Engineer: The target is a PIN domain nuclease from an Acidobacteriota bacterium.

Target sequence: MTIVLLDTHIVLWWFQGAGKLSAKAKRLLRDSDVTVLVSAVSAWEIAIKYKAGKLDASSGLISRFQSSLEEEHFVELPITVAHAIRAGLLEGSHKDPFDRMLIAQARVESVPVVSTDPCFDAFKVTRIW

Starting binder: EDEETRRRNRALLARILPRFGPRLEAAELAAEAAGDEGMTEEEKERRRIRRERYRRVLRFVNQ

Predicted starting complex, target first:
């Protein structure tokens, strides 16, 4: 059983028509042997960006976020105390708290992240793109 | 996939699936009851993939 964690942009791109996804990412997200995790932190990041008017297209994703995950049979990854402490203690100057949480969760759970962002490489998180 | 990775992944899914499993099961039953009426071939294929994914997760966790 392969498990992957999605970066927030991958979540947005998947639900907005998948056109920006690499061929490899599309195959993974369509593979029935792959379990796709979506962190609660991504829901938080999307909600903040939606409220700030920074999302280009919202097809109702924020209002139906949980239902949308369930329909795709994506699994929500809750934030635990272990995740939060690890995120708070991460070294380095990376200031994006959402990326730090995803890095921490990926490291605590030992799962790769689907993302275009090389910051995961710098924190020794396996990145798939 | 090595055995340590499989054990770790099973433990992870076993911890989180009870929280979301009933909702995933309800969504699958609703989709099955709705049938394929009016769906494109692409939509049917995506539903098949989602159903198989759900079944594989359940089998994996219960091993």
């Amino acid at each position: 059983m392969t498990i992957v964690l999605l970066d927030t942009h991958i979540v947005l791109w998947w639900f907005q028509g998948a056109g920006k996804l690499s061929a490899k990412a599309k195959r993974l997200l369509r593979d029935s042997d792959v379990t796709v995790l979506v962190s609660a932190v991504s829901a938080w990041e999307i909600a903040i960006k939606y409220k700030a008017g920074k999302l280009d297209a919202s097809s109702g994703l924020i209002s139906r976020f949980q239902s949308s995950l369930e329909e795709e049979h994506f699994v929500e990854l809750p934030i635990t105390v272990a995740h939060a402490i690890r995120a708070g203690l991460l070294e380095g100057s990376h200031k994006d708290p959402f990326d730090r949480m995803l890095i921490a969760q990926a490291r605590v759970e030992s799962v790769p992240v689907v993302s275009t962002d090389p910051c995961f490489d710098a924190f020794k998180v396996t990145r798939i793109w | 996939e090595d055995e340590e990775t499989r054990r770790r992944n099973r433990a992870l899914l076993a911890r989180i699936l009870p929280r979301f499993g009933p909702r995933l099961e309800a969504a699958e039953l609703a989709a099955e009851a709705a049938g394929d009426e009016g769906m494109t071939e692409e939509e049917k294929e995506r539903r098949r993939i989602r159903r198989e994914r759900y079944r594989r997760v359940l089998r994996f966790v219960n091993q």

Analyst: All structures and binding effects here are computed predictions, not measurements.

Engineer: What does R15Y/E28R/Y54M do to the starting binder?

Analyst: It is predicted to weaken binding sharply. Each of the binder's three helices has one swap. Originally Arg15 forms a salt bridge with target Glu109, while Glu28 hydrogen-bonds to target His73 and Tyr54 rests against it. The candidate has no reliable pose, so I can't describe new contacts or blame one swap. The starting binder remains our template.

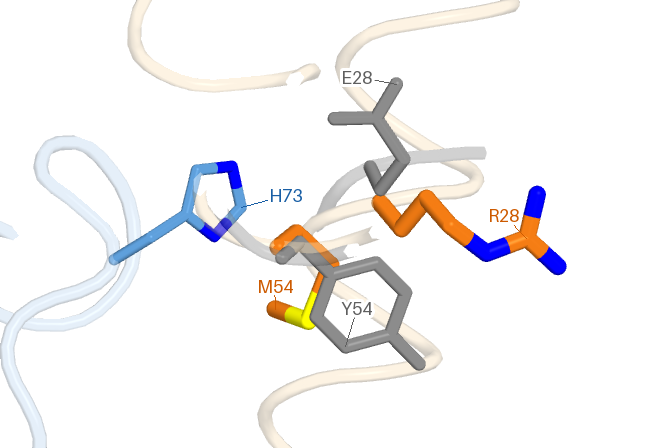
Swaps Y54M and E28R beside target His73, with old side chains in gray, new ones in orange and target residues in blue. Throughout, dashed lines are the polar contacts of just the one model drawn; the text follows the consensus of the predictions, so the two can differ.

Engineer: How about F20Q, in helix 2?

Analyst: That is predicted to strengthen binding. Phe20 lies against target Glu76 and Pro78. Gln20 lies against Val75 and Glu76 and hydrogen-bonds to the Glu76 backbone. An amide can pair with a strand's backbone as a phenyl ring cannot, which may explain the gain. This becomes the template.

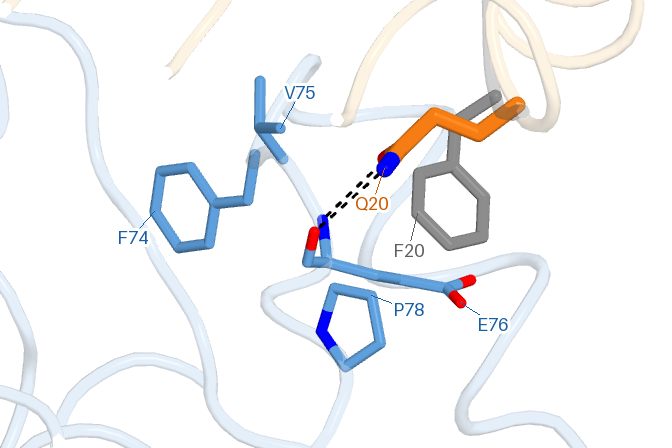
F20Q with target Phe74, Val75, Glu76 and Pro78.

Engineer: And R23I, in the same helix?

Analyst: Predicted binding weakens greatly. Arg23 forms salt bridges with target Glu70 and Glu76. Isoleucine still touches Glu70 but pairs with neither charge, so this acidic patch seems to need a positive partner. Arg23 stays.

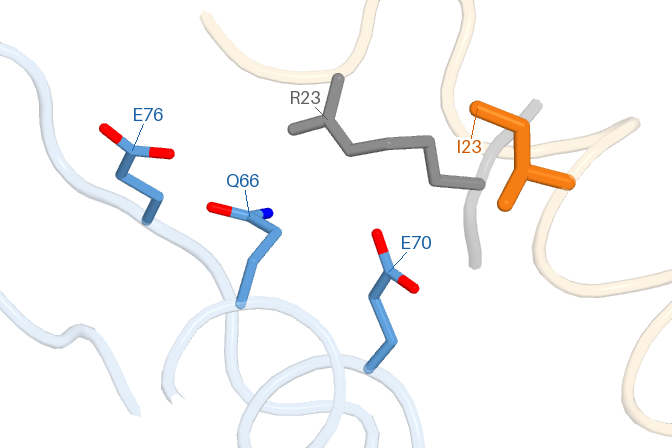
R23I with target Gln66, Glu70 and Glu76.

Engineer: What comes of N9Y/R56N?

Analyst: Together they are predicted to strengthen binding. In helix 1, Asn9 touches target Ile3 and hydrogen-bonds to the Met1 backbone; Tyr9 gives up that bond and lays its ring against Thr2 and Ile3. In helix 3, Arg56's salt bridge with target Asp33 gives way to hydrogen bonds from Asn56 to Asp33 and the Ser32 backbone. Either swap could be responsible, and both enter the template.

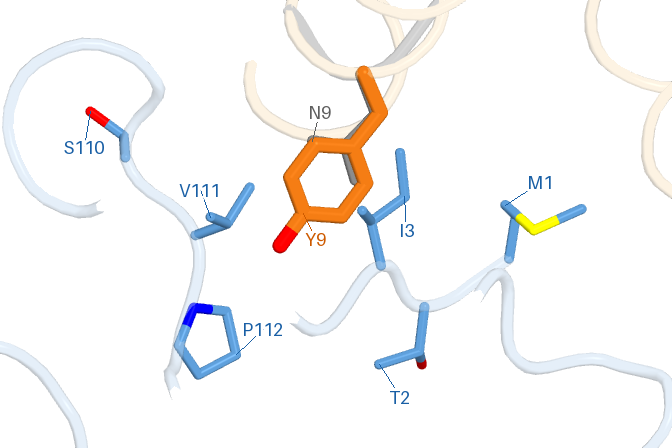
N9Y with target Met1, Thr2, Ile3 and Val111.

Engineer: What if position 56 then changes by N56A?

Analyst: The prediction is weaker binding. Alanine cannot make Asn56's two hydrogen bonds and only grazes target Met1, Ser32 and Asp33. Binder Glu42 also loses its salt bridge to target Arg30. A polar group reaching this loop appears useful, so we keep Asn56.

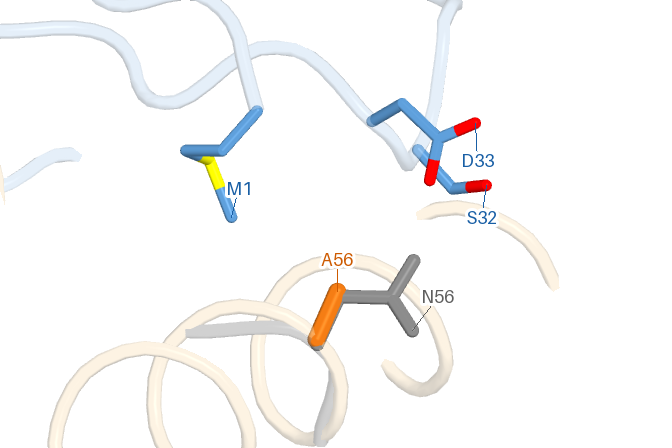
N56A with target Met1, Ser32 and Asp33.

Engineer: How does L24D fare, in helix 2?

Analyst: It is predicted to weaken binding severely. Leu24 sits against target Glu70 and His73, whereas Asp24 holds no lasting contact, and binder Gln20 loses its backbone hydrogen bond. A short, negative side chain probably covers too little and is repelled by Glu70. The template stands.

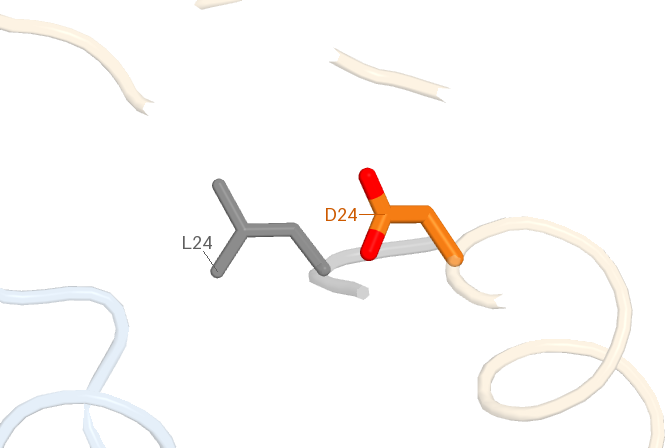
L24D, with the old binder laid onto the new pose and no target residue close enough to draw.

Engineer: What about L12K, in helix 1?

Analyst: Predicted binding is far weaker. Leu12 nestles against target Glu109, and although lysine might seem a natural partner for glutamate, no dependable pose emerges. Leucine's nonpolar bulk may matter more than a charge pair, but there are no new contacts to confirm that. Leu12 stays.

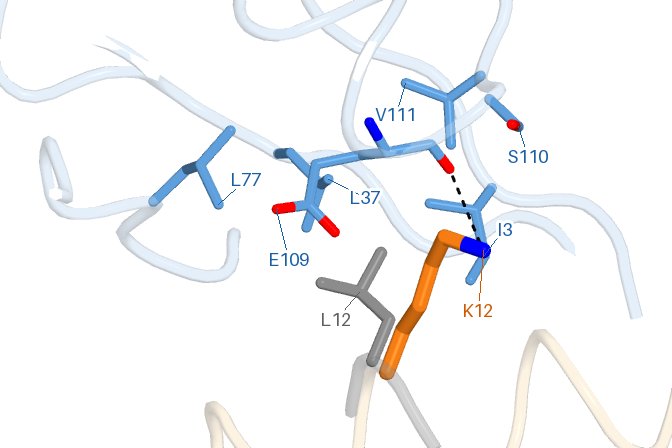
L12K with target Ile3, Leu37, Leu77 and Glu109.

Engineer: And L24H?

Analyst: This swap is predicted to strengthen binding. His24 keeps leucine's contacts with target Glu70 and His73 and adds a hydrogen bond to His73. Its ring plausibly supplies both the coverage that aspartate lacks and the polar group that leucine lacks. It joins the template.

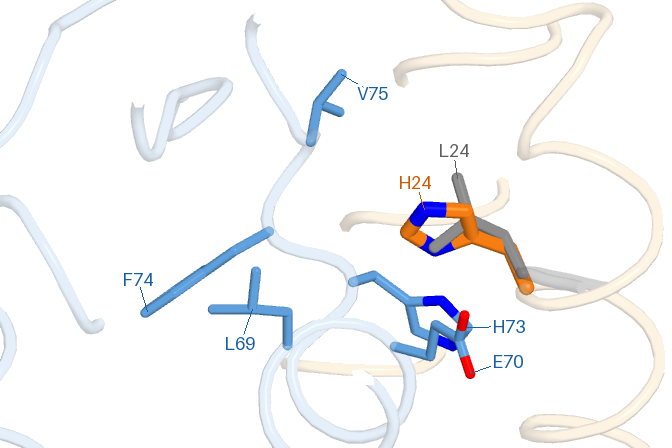
L24H with target Glu70, His73 and Phe74.

Engineer: What happens with R46Q/Y54F/F60E, all in helix 3?

Analyst: They are predicted to weaken binding considerably. Arg46 touches target Trp14 and forms a salt bridge with Glu72, though it sits near the like charge of Arg30. Gln46 loses the bridge and just brushes Trp14 and Arg30. Phe54 still meets target His73, and Glu60 still meets Met1, now with a charge in place of a ring. Binder Val57 slips off target Thr35. The effects can't be separated, and none of the swaps is kept.

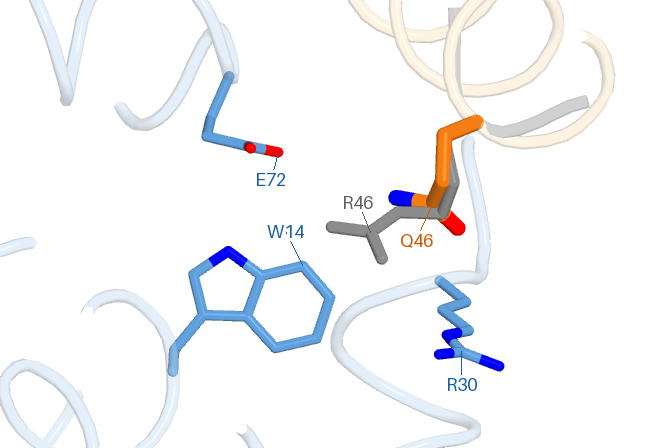
R46Q with target Trp14, Arg30 and Glu72.

Engineer: What does R53W do, in that same helix?

Analyst: It brings a large predicted weakening of binding. Arg53 hydrogen-bonds to the backbones of target Leu29, Asp31, Val34 and Glu72. Tryptophan touches Ser32, Thr35, His73 and Val75 and bonds to Thr35, but abandons that network, and binder His24 lets go of His73. Bulk apparently cannot replace arginine's fan of hydrogen-bond donors, so Arg53 remains.

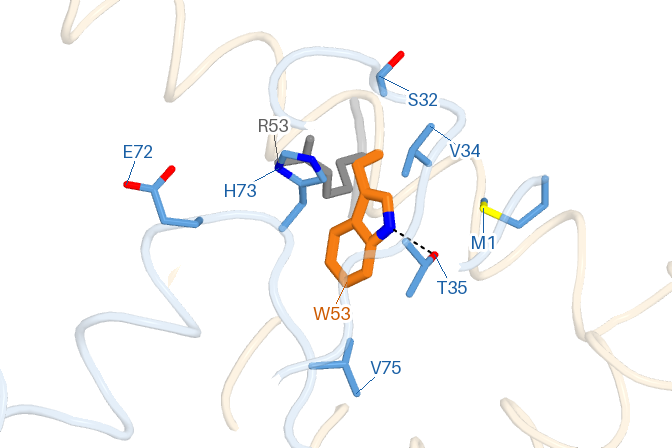
R53W with target Ser32, Val34, Thr35, Glu72 and His73.

Engineer: And R23D/R53T/V57W?

Analyst: Binding is predicted to weaken greatly. Asp23 loses arginine's salt bridges to target Glu70 and Glu76. Thr53 touches target Ser32 and His73 but makes none of the backbone bonds. In helix 3, Trp57 keeps valine's contact with target Thr35, adds a hydrogen bond to it and reaches Val75. The result fits the earlier losses of each arginine, leaving tryptophan's own effect unknown. The template is unchanged.

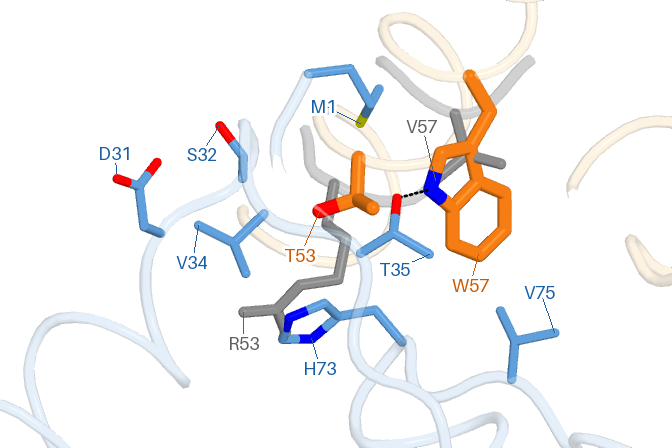
R53T and V57W with target Ser32, Thr35, His73 and Val75.

Engineer: How does Q20L/H24F compare?

Analyst: Its predicted binding is much weaker. Leu20 still lies on target Val75 and Glu76, and Phe24 covers Glu70, His73 and now Val75. However, the hydrogen bonds to the Glu76 backbone and His73 are gone. That suggests nonpolar contact alone is a poor substitute here, though the cost can't be divided between the swaps. We keep Gln20 and His24.

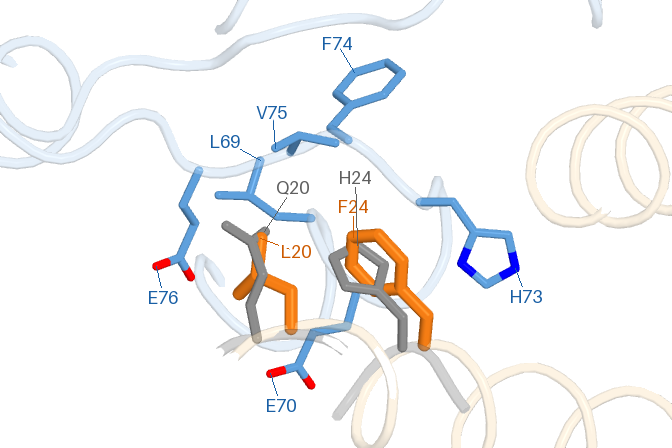
H24F and Q20L with target Glu70, His73, Val75 and Glu76.

Engineer: What about F60D, near the end of helix 3?

Analyst: It is predicted to weaken binding a great deal. Both residues touch target Met1, so the contacts don't explain it. A carboxylate may suit methionine's nonpolar side chain less than a ring does, which also fits the Glu60 candidate. Phe60 stays.

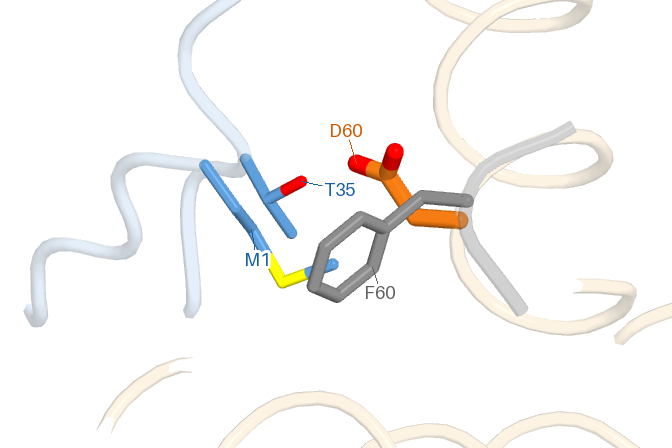
F60D with target Met1 and Thr35.

Engineer: And E52V, also in helix 3?

Analyst: Predicted binding is essentially unchanged. Glutamate and valine both touch target Ser32, so the charge seems to matter little. The template retains Glu52.

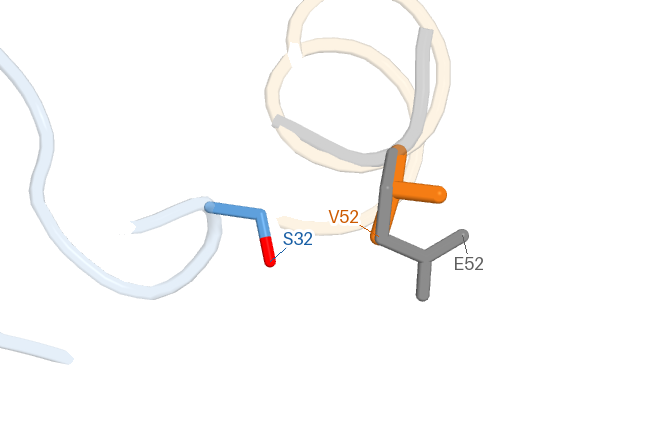
E52V with target Ser32.

Engineer: What is the effect of E28F/E42D/R46M?

Analyst: The combination is predicted to strengthen binding. Phe28 gives up glutamate's hydrogen bond to target His73 and hardly reaches it. Asp42, in helix 3, forms a salt bridge with target Arg30, which Glu42 only skims in the template. Met46 loses the bridge to target Glu72 but lies against Trp14 and Arg30 without a repelling charge. Binder His24 also gains a bond to the target's Phe74 backbone. A better match around Arg30 is a plausible reason, but no swap is isolated. All three carry forward.

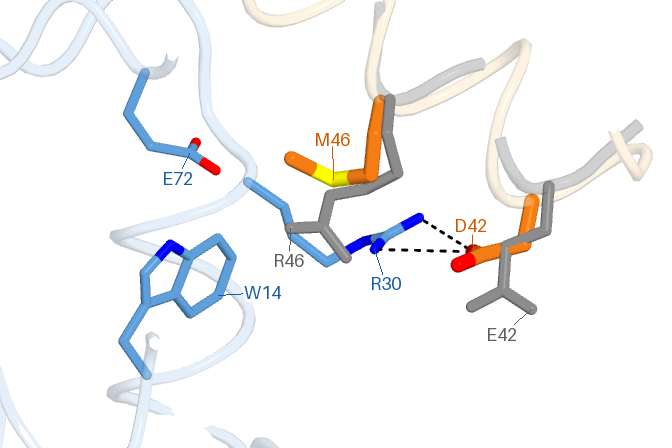
R46M and E42D with target Trp14, Arg30 and Glu72.

Engineer: How about R6F/Y9F/Q20M?

Analyst: These are predicted to weaken binding substantially. Position 6, in helix 1, has no stable target contact before or after. Phe9 keeps tyrosine's contact with target Ile3 and adds Val111. Met20 touches target Glu76 and Pro78 but loses Val75 and the backbone hydrogen bond. That lost bond echoes the Leu20 candidate, though the other swaps may contribute. None is adopted.

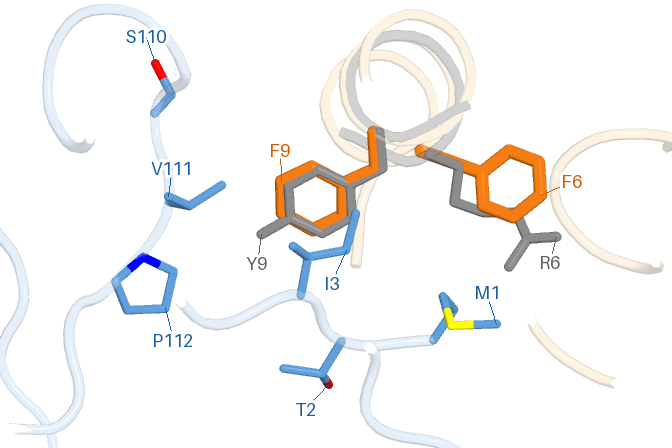
Y9F and R6F with target Thr2, Ile3 and Val111.

Engineer: And R8K, in helix 1?

Analyst: It leaves predicted binding about level. Arg8 rests on target Ser110 and hydrogen-bonds to its backbone. Lys8 scarcely reaches it, but binder Tyr9 picks up a bond to that backbone and a contact with Val111, perhaps compensating. Arg8 stays.

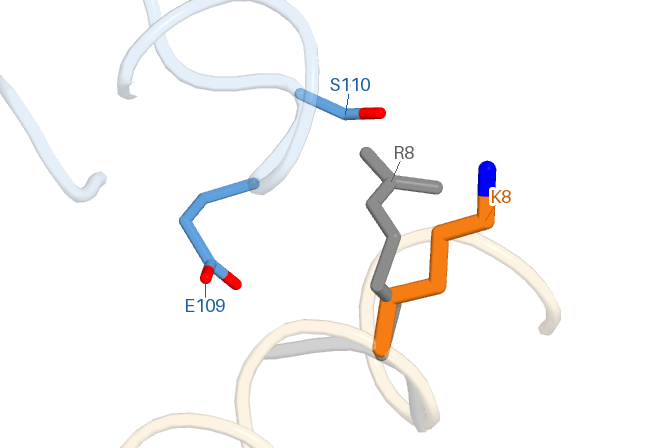
R8K with target Glu109 and Ser110.

Engineer: Which design comes out best overall?

Analyst: The template carrying N9Y/F20Q/L24H/E28F/E42D/R46M/R56N. It is predicted to bind far more strongly than the start, with a confidently modelled interface.

Final binder: EDEETRRRYRALLARILPRQGPRHEAAFLAAEAAGDEGMTEDEKEMRRIRRERYRNVLRFVNQ

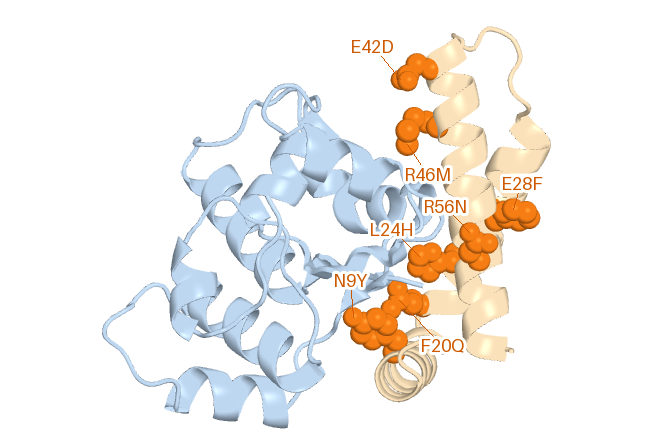
The final complex, with the target in pale blue, the binder in pale orange and side chains that differ from the start as orange spheres.

Engineer: So what does this target want from a binder?

Analyst: The predictions favor well-placed hydrogen bonds, often to the target's backbone, supported by nonpolar contacts. In binder helix 2, that means an amide at 20 for the Glu76 backbone, a positive charge at 23 for Glu70, and histidine at 24 for His73. In helix 3, they favor Arg53 for its backbone network, Asn56 for Ser32 and Asp33, and Phe60 against Met1. Helix 1 does best with Leu12 against Glu109. Tyr9 by target Ile3, and Asp42 and Met46 by target Arg30, are favored only as parts of combinations. Positions 8 and 52 tolerate the swaps tried.

The predictions argue against aspartate at 24 or 60, lysine at 12, and trading the polar groups at 20, 23, 24, 53 or 56 for hydrophobic side chains, even ones that touch more of the target.